Side-chain changes in a minibinder against a TPR repeat protein

The starting design is an 88-residue minibinder that sits against the C-terminal helical stretch of its target, a TPR repeats containing protein from Verrucomicrobiota. The target sequence may represent just one domain.

Target: MESKMEFYELGNEALAVGELEKARFYYEKSVECDPSYFEGWQALAMAYYKLGEYEKAVNANKKAIELRPNDSMVWTSLSLAYIRMGNKIEAEKASLRARILSWKNKS

Starting binder: SPPKSIEELLRAAAAGQGTAVVAIEALRAMGSPAASPEEKAEIKELLREVLESGEFTYDPSAFRRRGLEFTEEEARDDWELLRDYLAD

This is the structural model for those sequences.
């Protein structure tokens, strides 16, 4: 198992027992090991969101989008973080992009 | 049947009044919890017609009049994405 994946799994274990700060720490290590690791950025964004660190959640979601720009779930996560920051304009734009991307799964 | 105002808006955009804003408005309408599945299907078909027959045109004042704060780049990105997915 690569170091990025090992840290990712340690983050998942911490999350499973409710240790959000430890989960965030391990997810940070995961993406430090490999900044191109999509699963690490996605998990890190979720951890930031749950901790109320919404600006960091936005930044992590944007990194995940750079890696997979057509993943509708990351655009949804971005929108949710913007909502919590009170940025309705950016939240709507992200939400509409997510809606377009989810469309293909219905055809 | 689709709401008359949406149908009129889509036809006006096809006539060169700003296809980008109509596509975004249709997309907003398709996500509305107030719209029935039948209405959403009708809006989707009208959106397809606009995307297939129209060229991208962007009028910032049309966006402002509708309370939409999309830049040309943002609207173009969504337009191209919609065309790609609706063409599939």
């Amino acid at each position: 198992m690569e170091s990025k994946m090992e840290f990712y799994e340690l983050g998942n274990e911490a999350l499973a027992v409710g240790e959000l700060e430890k989960a965030r720490f391990y997810y940070e290590k995961s993406v430090e090991c490999d900044p191109s690791y999509f699963e690490g950025w996605q998990a890190l964004a979720m951890a930031y969101y749950k901790l109320g660190e919404y600006e960091k959640a936005v930044n992590a979601n944007k990194k995940a989008i750079e890696l997979r720009p057509n993943d509708s779930m990351v655009w949804t996560s971005l929108s949710l973080a913007y909502i919590r920051m009170g940025n309705k304009i950016e939240a709507e734009k992200a939400s509409l992009r997510a809606r377009i991307l989810s469309w293909k799964n219905k055809s | 049947s689709p709401p008359k105002s949406i149908e009129e808006l889509l036809r006006a955009a096809a006539a060169g009044q700003g296809t980008a804003v109509v596509a975004i408005e249709a997309l907003r309408a398709m996500g509305s919890p107030a719209a029935s599945p039948e209405e959403k299907a009708e809006i989707k078909e009208l959106l397809r017609e606009v995307l297939e027959s129209g060229e991208f045109t962007y009028d910032p004042s049309a966006f402002r009049r509708r309370g939409l704060e999309f830049t040309e780049e943002e609207a173009r990105d969504d337009w191209e994405l919609l065309r790609d997915y609706l063409a599939d």

All structures and outcomes here are computed predictions, and none has been tested by experiment.

On binder helix 2, L27, R28 and M30 cover a largely nonpolar patch around target L96, I100 and W103. From a binder loop, E69 and F70 reach target I89, K93 and L96. Binder helix 5 pairs E74 and D78 with target K93 and R97, then lays L81, L82, Y85 and L86 along the target as far as K104. Each design is made from the best so far, called the parent, and compared with it. Changes always refer to the binder.

L27->Q replaces a leucine that rests against target L96, R99 and I100 and has a backbone hydrogen bond with R99. Predicted binding is much weaker, and the binder has no reliable placement. A polar amide probably fits poorly among these nonpolar surfaces.

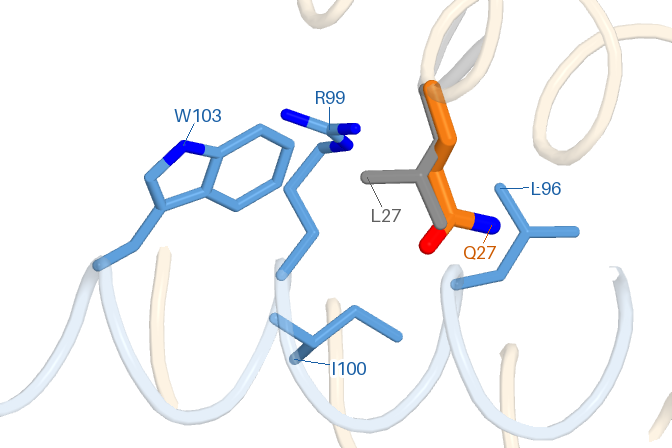
L27->Q is shown with the old side chain in gray, the new one in orange, and target L96, R99, I100 and W103 in blue. Each close-up shows one of several predicted models, with close polar atoms joined by dashes; the text goes by what most predictions agree on, which may be fewer bonds.

L27->R puts a long, positive side chain into the same patch. The calculation strongly disfavors it and leaves the binding arrangement uncertain. Arginine may both crowd the site and repel target R99.

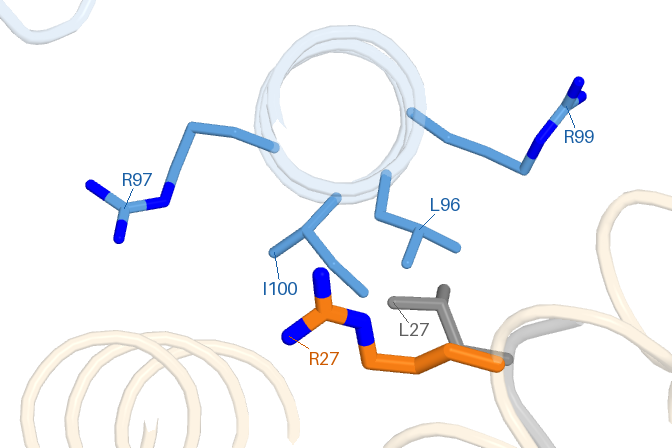
L27->R is shown beside target L96, R97, R99 and I100.

D78->W exchanges an aspartate that forms a salt bridge with target R97 and touches I100. The change is predicted to be harmful. No dependable contacts emerge, but the bulky ring presumably cannot make up for the lost charge pair.

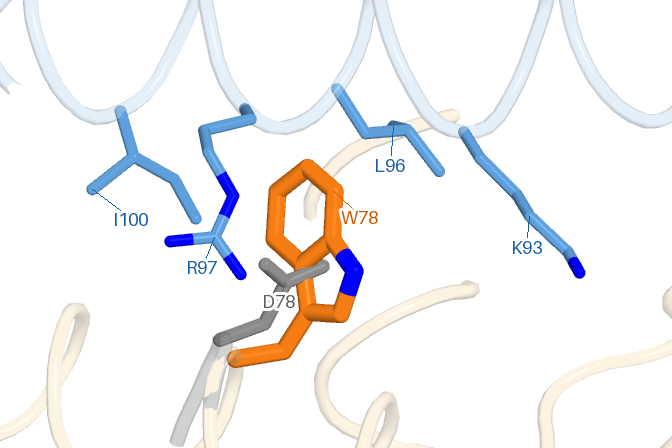
D78->W appears with target K93, L96, R97 and I100.

G31->R adds a side chain where helix 2 only grazes target R99. This design scores far below the parent and cannot be placed with confidence. There may be too little room, or the two arginines may repel each other.

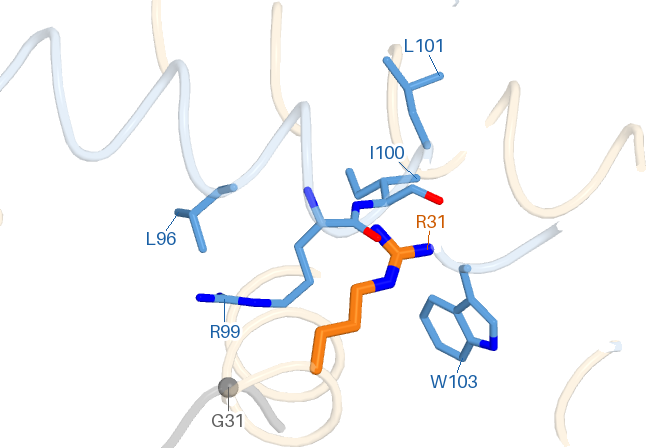
G31->R is laid onto the parent's pose near target L96, R99, I100 and W103.

L27->A trims the leucine lying against target L96, R99 and I100 to a methyl group. Predicted binding is stronger, and this design becomes the parent. A27 only brushes target L96 and W103, while binder I24 now meets L96. Binder Y85 trades target I100 and L101 for W103, which binder L86 no longer touches. Since glutamine and arginine both fare worse than leucine, small size probably helps here by letting the helices settle differently.

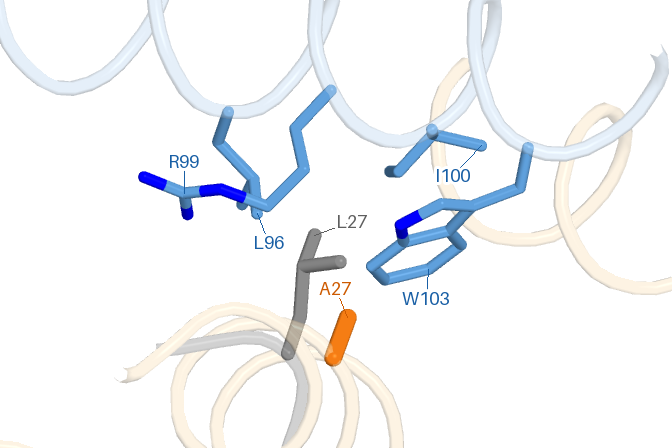
L27->A is drawn among target L96, R99, I100 and W103.

D77->I replaces a helix 5 aspartate that scarcely reaches target R97. The calculation favors the change, and it is carried forward with A27. Isoleucine lies against R97, plausibly using the hydrocarbon portion of the arginine while binder D78 answers its charge.

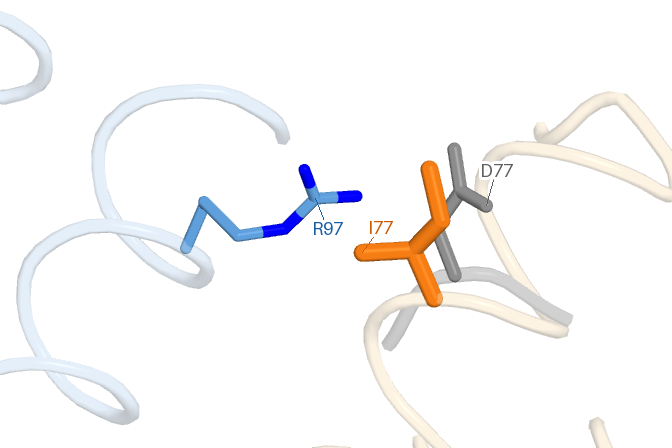
D77->I is shown next to target R97.

L82->F + Y85->F alters two helix 5 residues, the leucine touching target I100 and W103 and the tyrosine touching W103 and K104. Together they are predicted to be very harmful, with no trustworthy bound arrangement. Added bulk or the missing hydroxyl could be responsible, and this design cannot separate them.

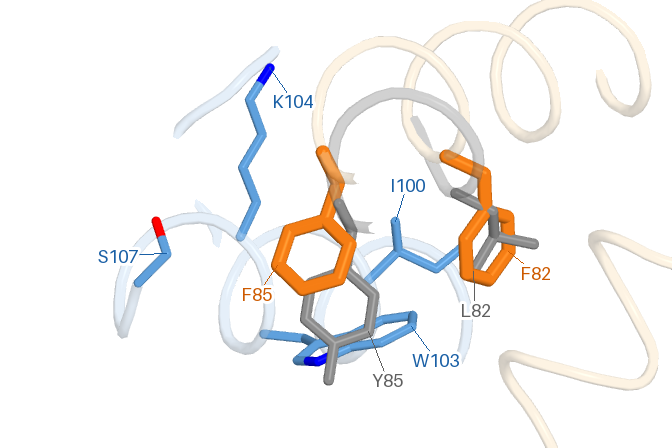
L82->F + Y85->F appears with target I100, W103, K104 and S107.

Y85->F alone removes just the hydroxyl from the ring beside target W103 and K104. It scores far below the parent, and its placement is uncertain. This change could account for the preceding result, leaving the effect of F82 unknown. The hydroxyl seems to matter, although the parent shows no hydrogen bond from it to the target that would explain why.

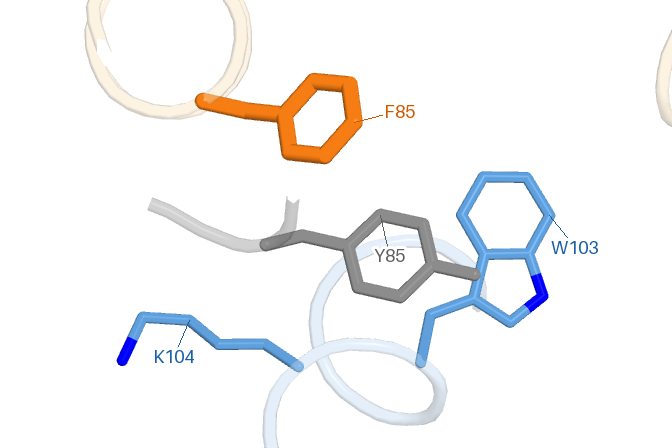
Y85->F is laid onto the parent's pose beside target W103 and K104.

E69->L + F70->W changes the loop. The glutamate touches target I89 and has a backbone hydrogen bond with K93, while the phenylalanine covers target K93 and L96. Predicted binding is far weaker, without a well-defined complex. The larger ring or the lost negative charge might unsettle the loop.

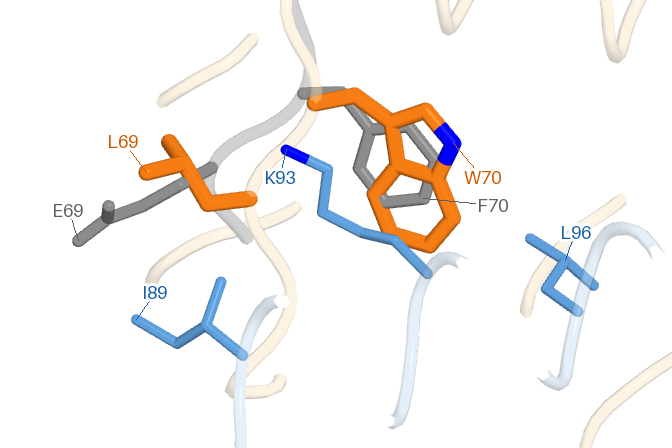
E69->L + F70->W is shown with target I89, K93 and L96.

E69->K reverses the charge of that same glutamate beside target I89 and K93. It is heavily disfavored by the calculation, and the new contacts cannot be trusted. An acid may suit the surroundings of positive K93 even without a salt bridge, which would also fit the design containing L69.

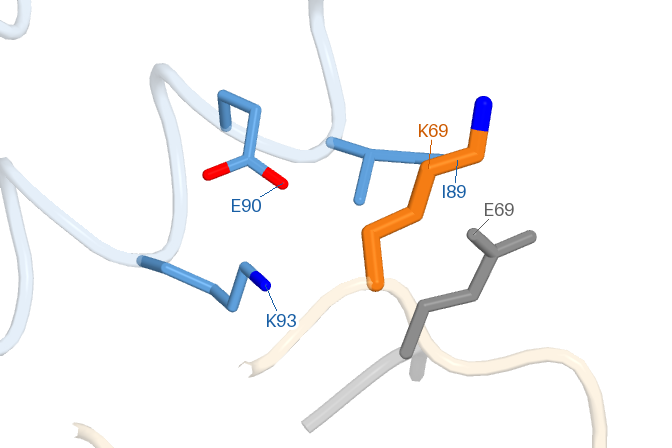
E69->K is laid onto the parent's pose near target I89, E90 and K93.

L10->R + D88->Q changes a helix 1 residue and the binder's C-terminal residue, neither in steady contact with the target. The pair is predicted to be helpful, and both changes join the parent. Q88 forms a hydrogen bond to the backbone of target K104, while R10 still makes no lasting contact. Glutamine's longer reach and ability to donate a hydrogen bond offer a plausible explanation, but neither change is tested alone.

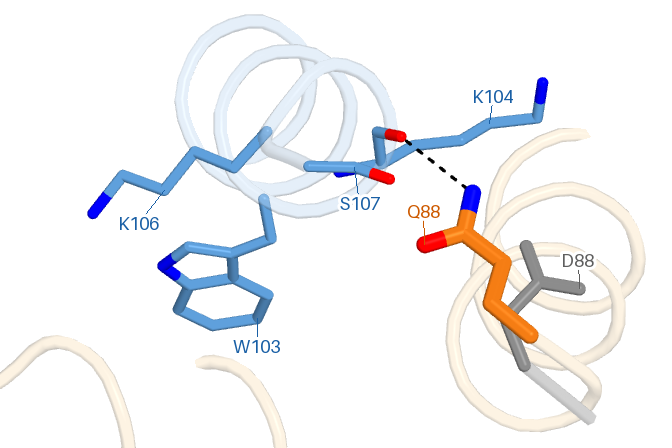
D88->Q is drawn with target W103, K104, K106 and S107.

L81->F enlarges a leucine that, in this parent, nestles against target L101 and K104. The design falls far below the parent, with no reliable fit to the target. A rigid aromatic ring may be the wrong shape for a space that accepts leucine.

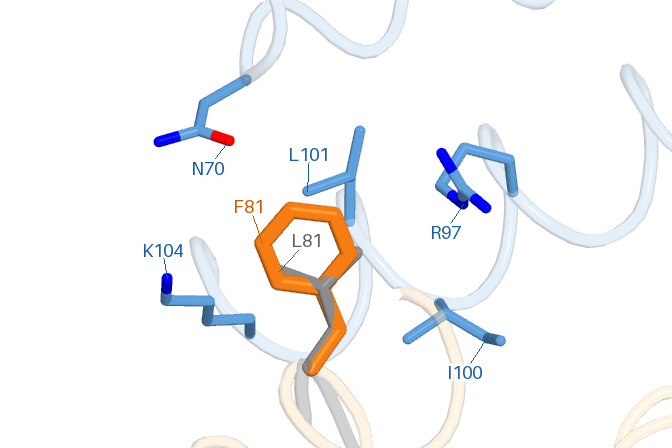
L81->F appears among target N70, R97, I100, L101 and K104.

Y85->F is now made in the parent carrying R10 and Q88, where the tyrosine still contacts target W103 and K104. Again predicted binding is much weaker and the placement unresolved. The added hydrogen bond nearby apparently does not make the hydroxyl dispensable.

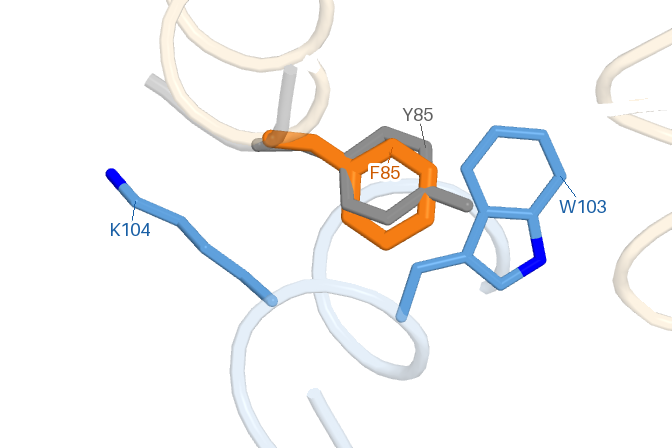
Y85->F is shown against target W103 and K104.

R28->E + E74->D changes two charge pairs. The arginine forms a salt bridge with target E92 and touches L96, and the glutamate forms one with target K93 while lying near the like-charged E90. The calculation strongly disfavors the combination. E28 keeps the L96 contact but loses the bridge. D74 retains its bridge and a backbone hydrogen bond with target R97 and no longer sits close to E90, while binder L81 loses target K104. Repulsion from E92 or a shift caused by the shorter acid could each contribute.

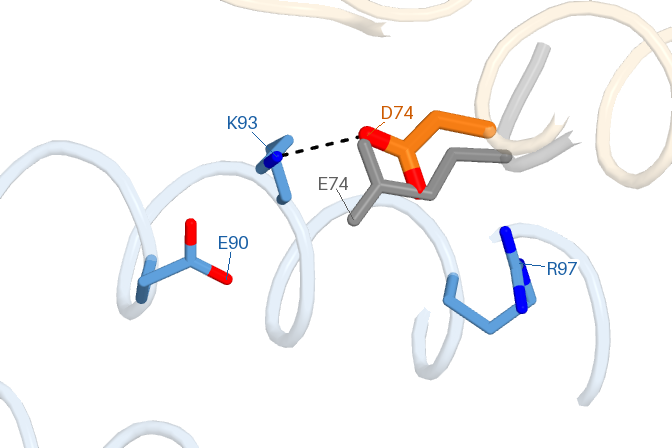
E74->D is drawn with target E90, K93 and R97.

R28->M + I77->V replaces the arginine that meets target E92 and L96, and shortens the isoleucine on target R97. The pair is predicted to be harmless but brings no clear gain, so the parent stays. M28 still touches L96, and V77 still touches R97. The salt bridge to E92 thus seems dispensable when the packing remains, unless valine offsets its loss.

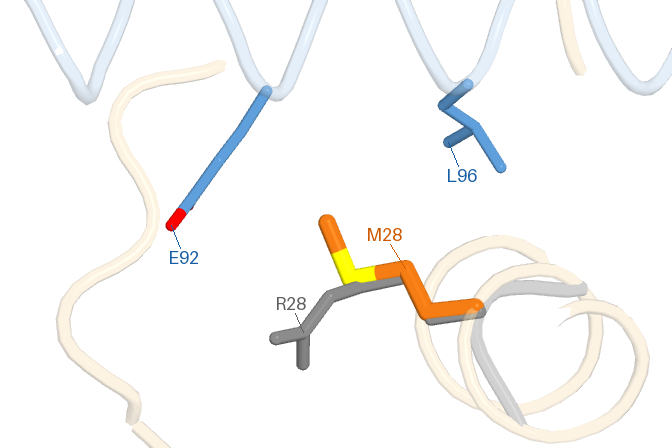
R28->M is shown beside target E92 and L96.

F70->N + E74->D swaps the ring on target K93 and L96 for a small amide and shortens the glutamate paired with K93. Predicted binding is much weaker. Binder N70 touches K93 but not L96, and D74 keeps its salt bridge but no longer packs against K93. Binder E69 loses its backbone hydrogen bond, and L81 again loses target K104. Uncovering L96 is a plausible cost, but both designs with D74 fare badly, so the shorter acid may share the blame.

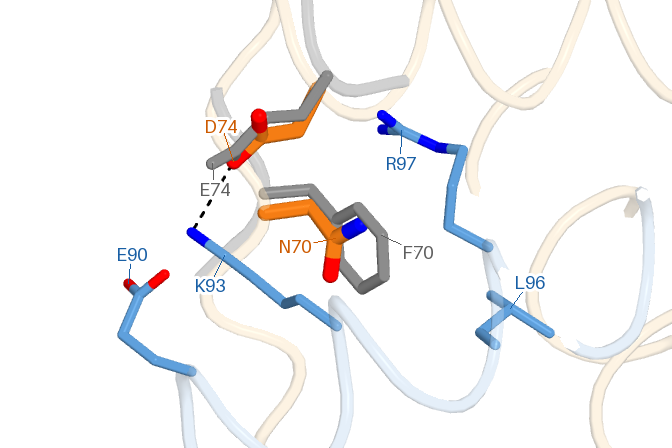
F70->N + E74->D appears with target E90, K93, L96 and R97.

The best design overall carries L10->R + L27->A + D77->I + D88->Q. It scores far above the start, and its interface is predicted with confidence.

Final binder: SPPKSIEELRRAAAAGQGTAVVAIEAARAMGSPAASPEEKAEIKELLREVLESGEFTYDPSAFRRRGLEFTEEEARIDWELLRDYLAQ

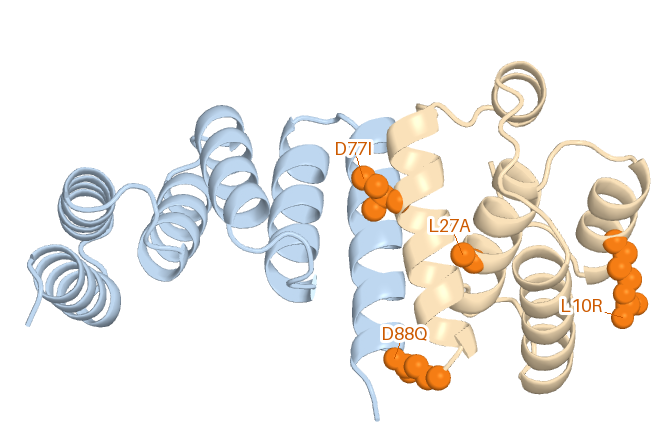
The whole final complex is shown with the target in pale blue, the binder in pale orange, and side chains that differ from the start as orange spheres.

The predictions favor a binder that covers target L96, I100, L101 and W103 with closely fitted, mostly nonpolar side chains. Binder I24, A27, M30, F70, L81, L82 and Y85 carry this surface, with a small residue preferred at 27, leucine over phenylalanine at 81, and tyrosine over phenylalanine at 85. Position 28 appears to accept arginine or methionine, both of which reach L96. Around target K93 and R97, the favored design keeps the acids E69, E74 and D78 and adds a branched nonpolar residue at 77. Glutamine at 88, favored together with R10, caps the interface with a hydrogen bond.

The calculations argue against long polar side chains at 27, arginine at 31, lysine at 69 and tryptophan at 78. An acid at 28, a shorter acid at 74, and replacements for F70 or L82 also deserve caution, although that evidence comes only from paired changes.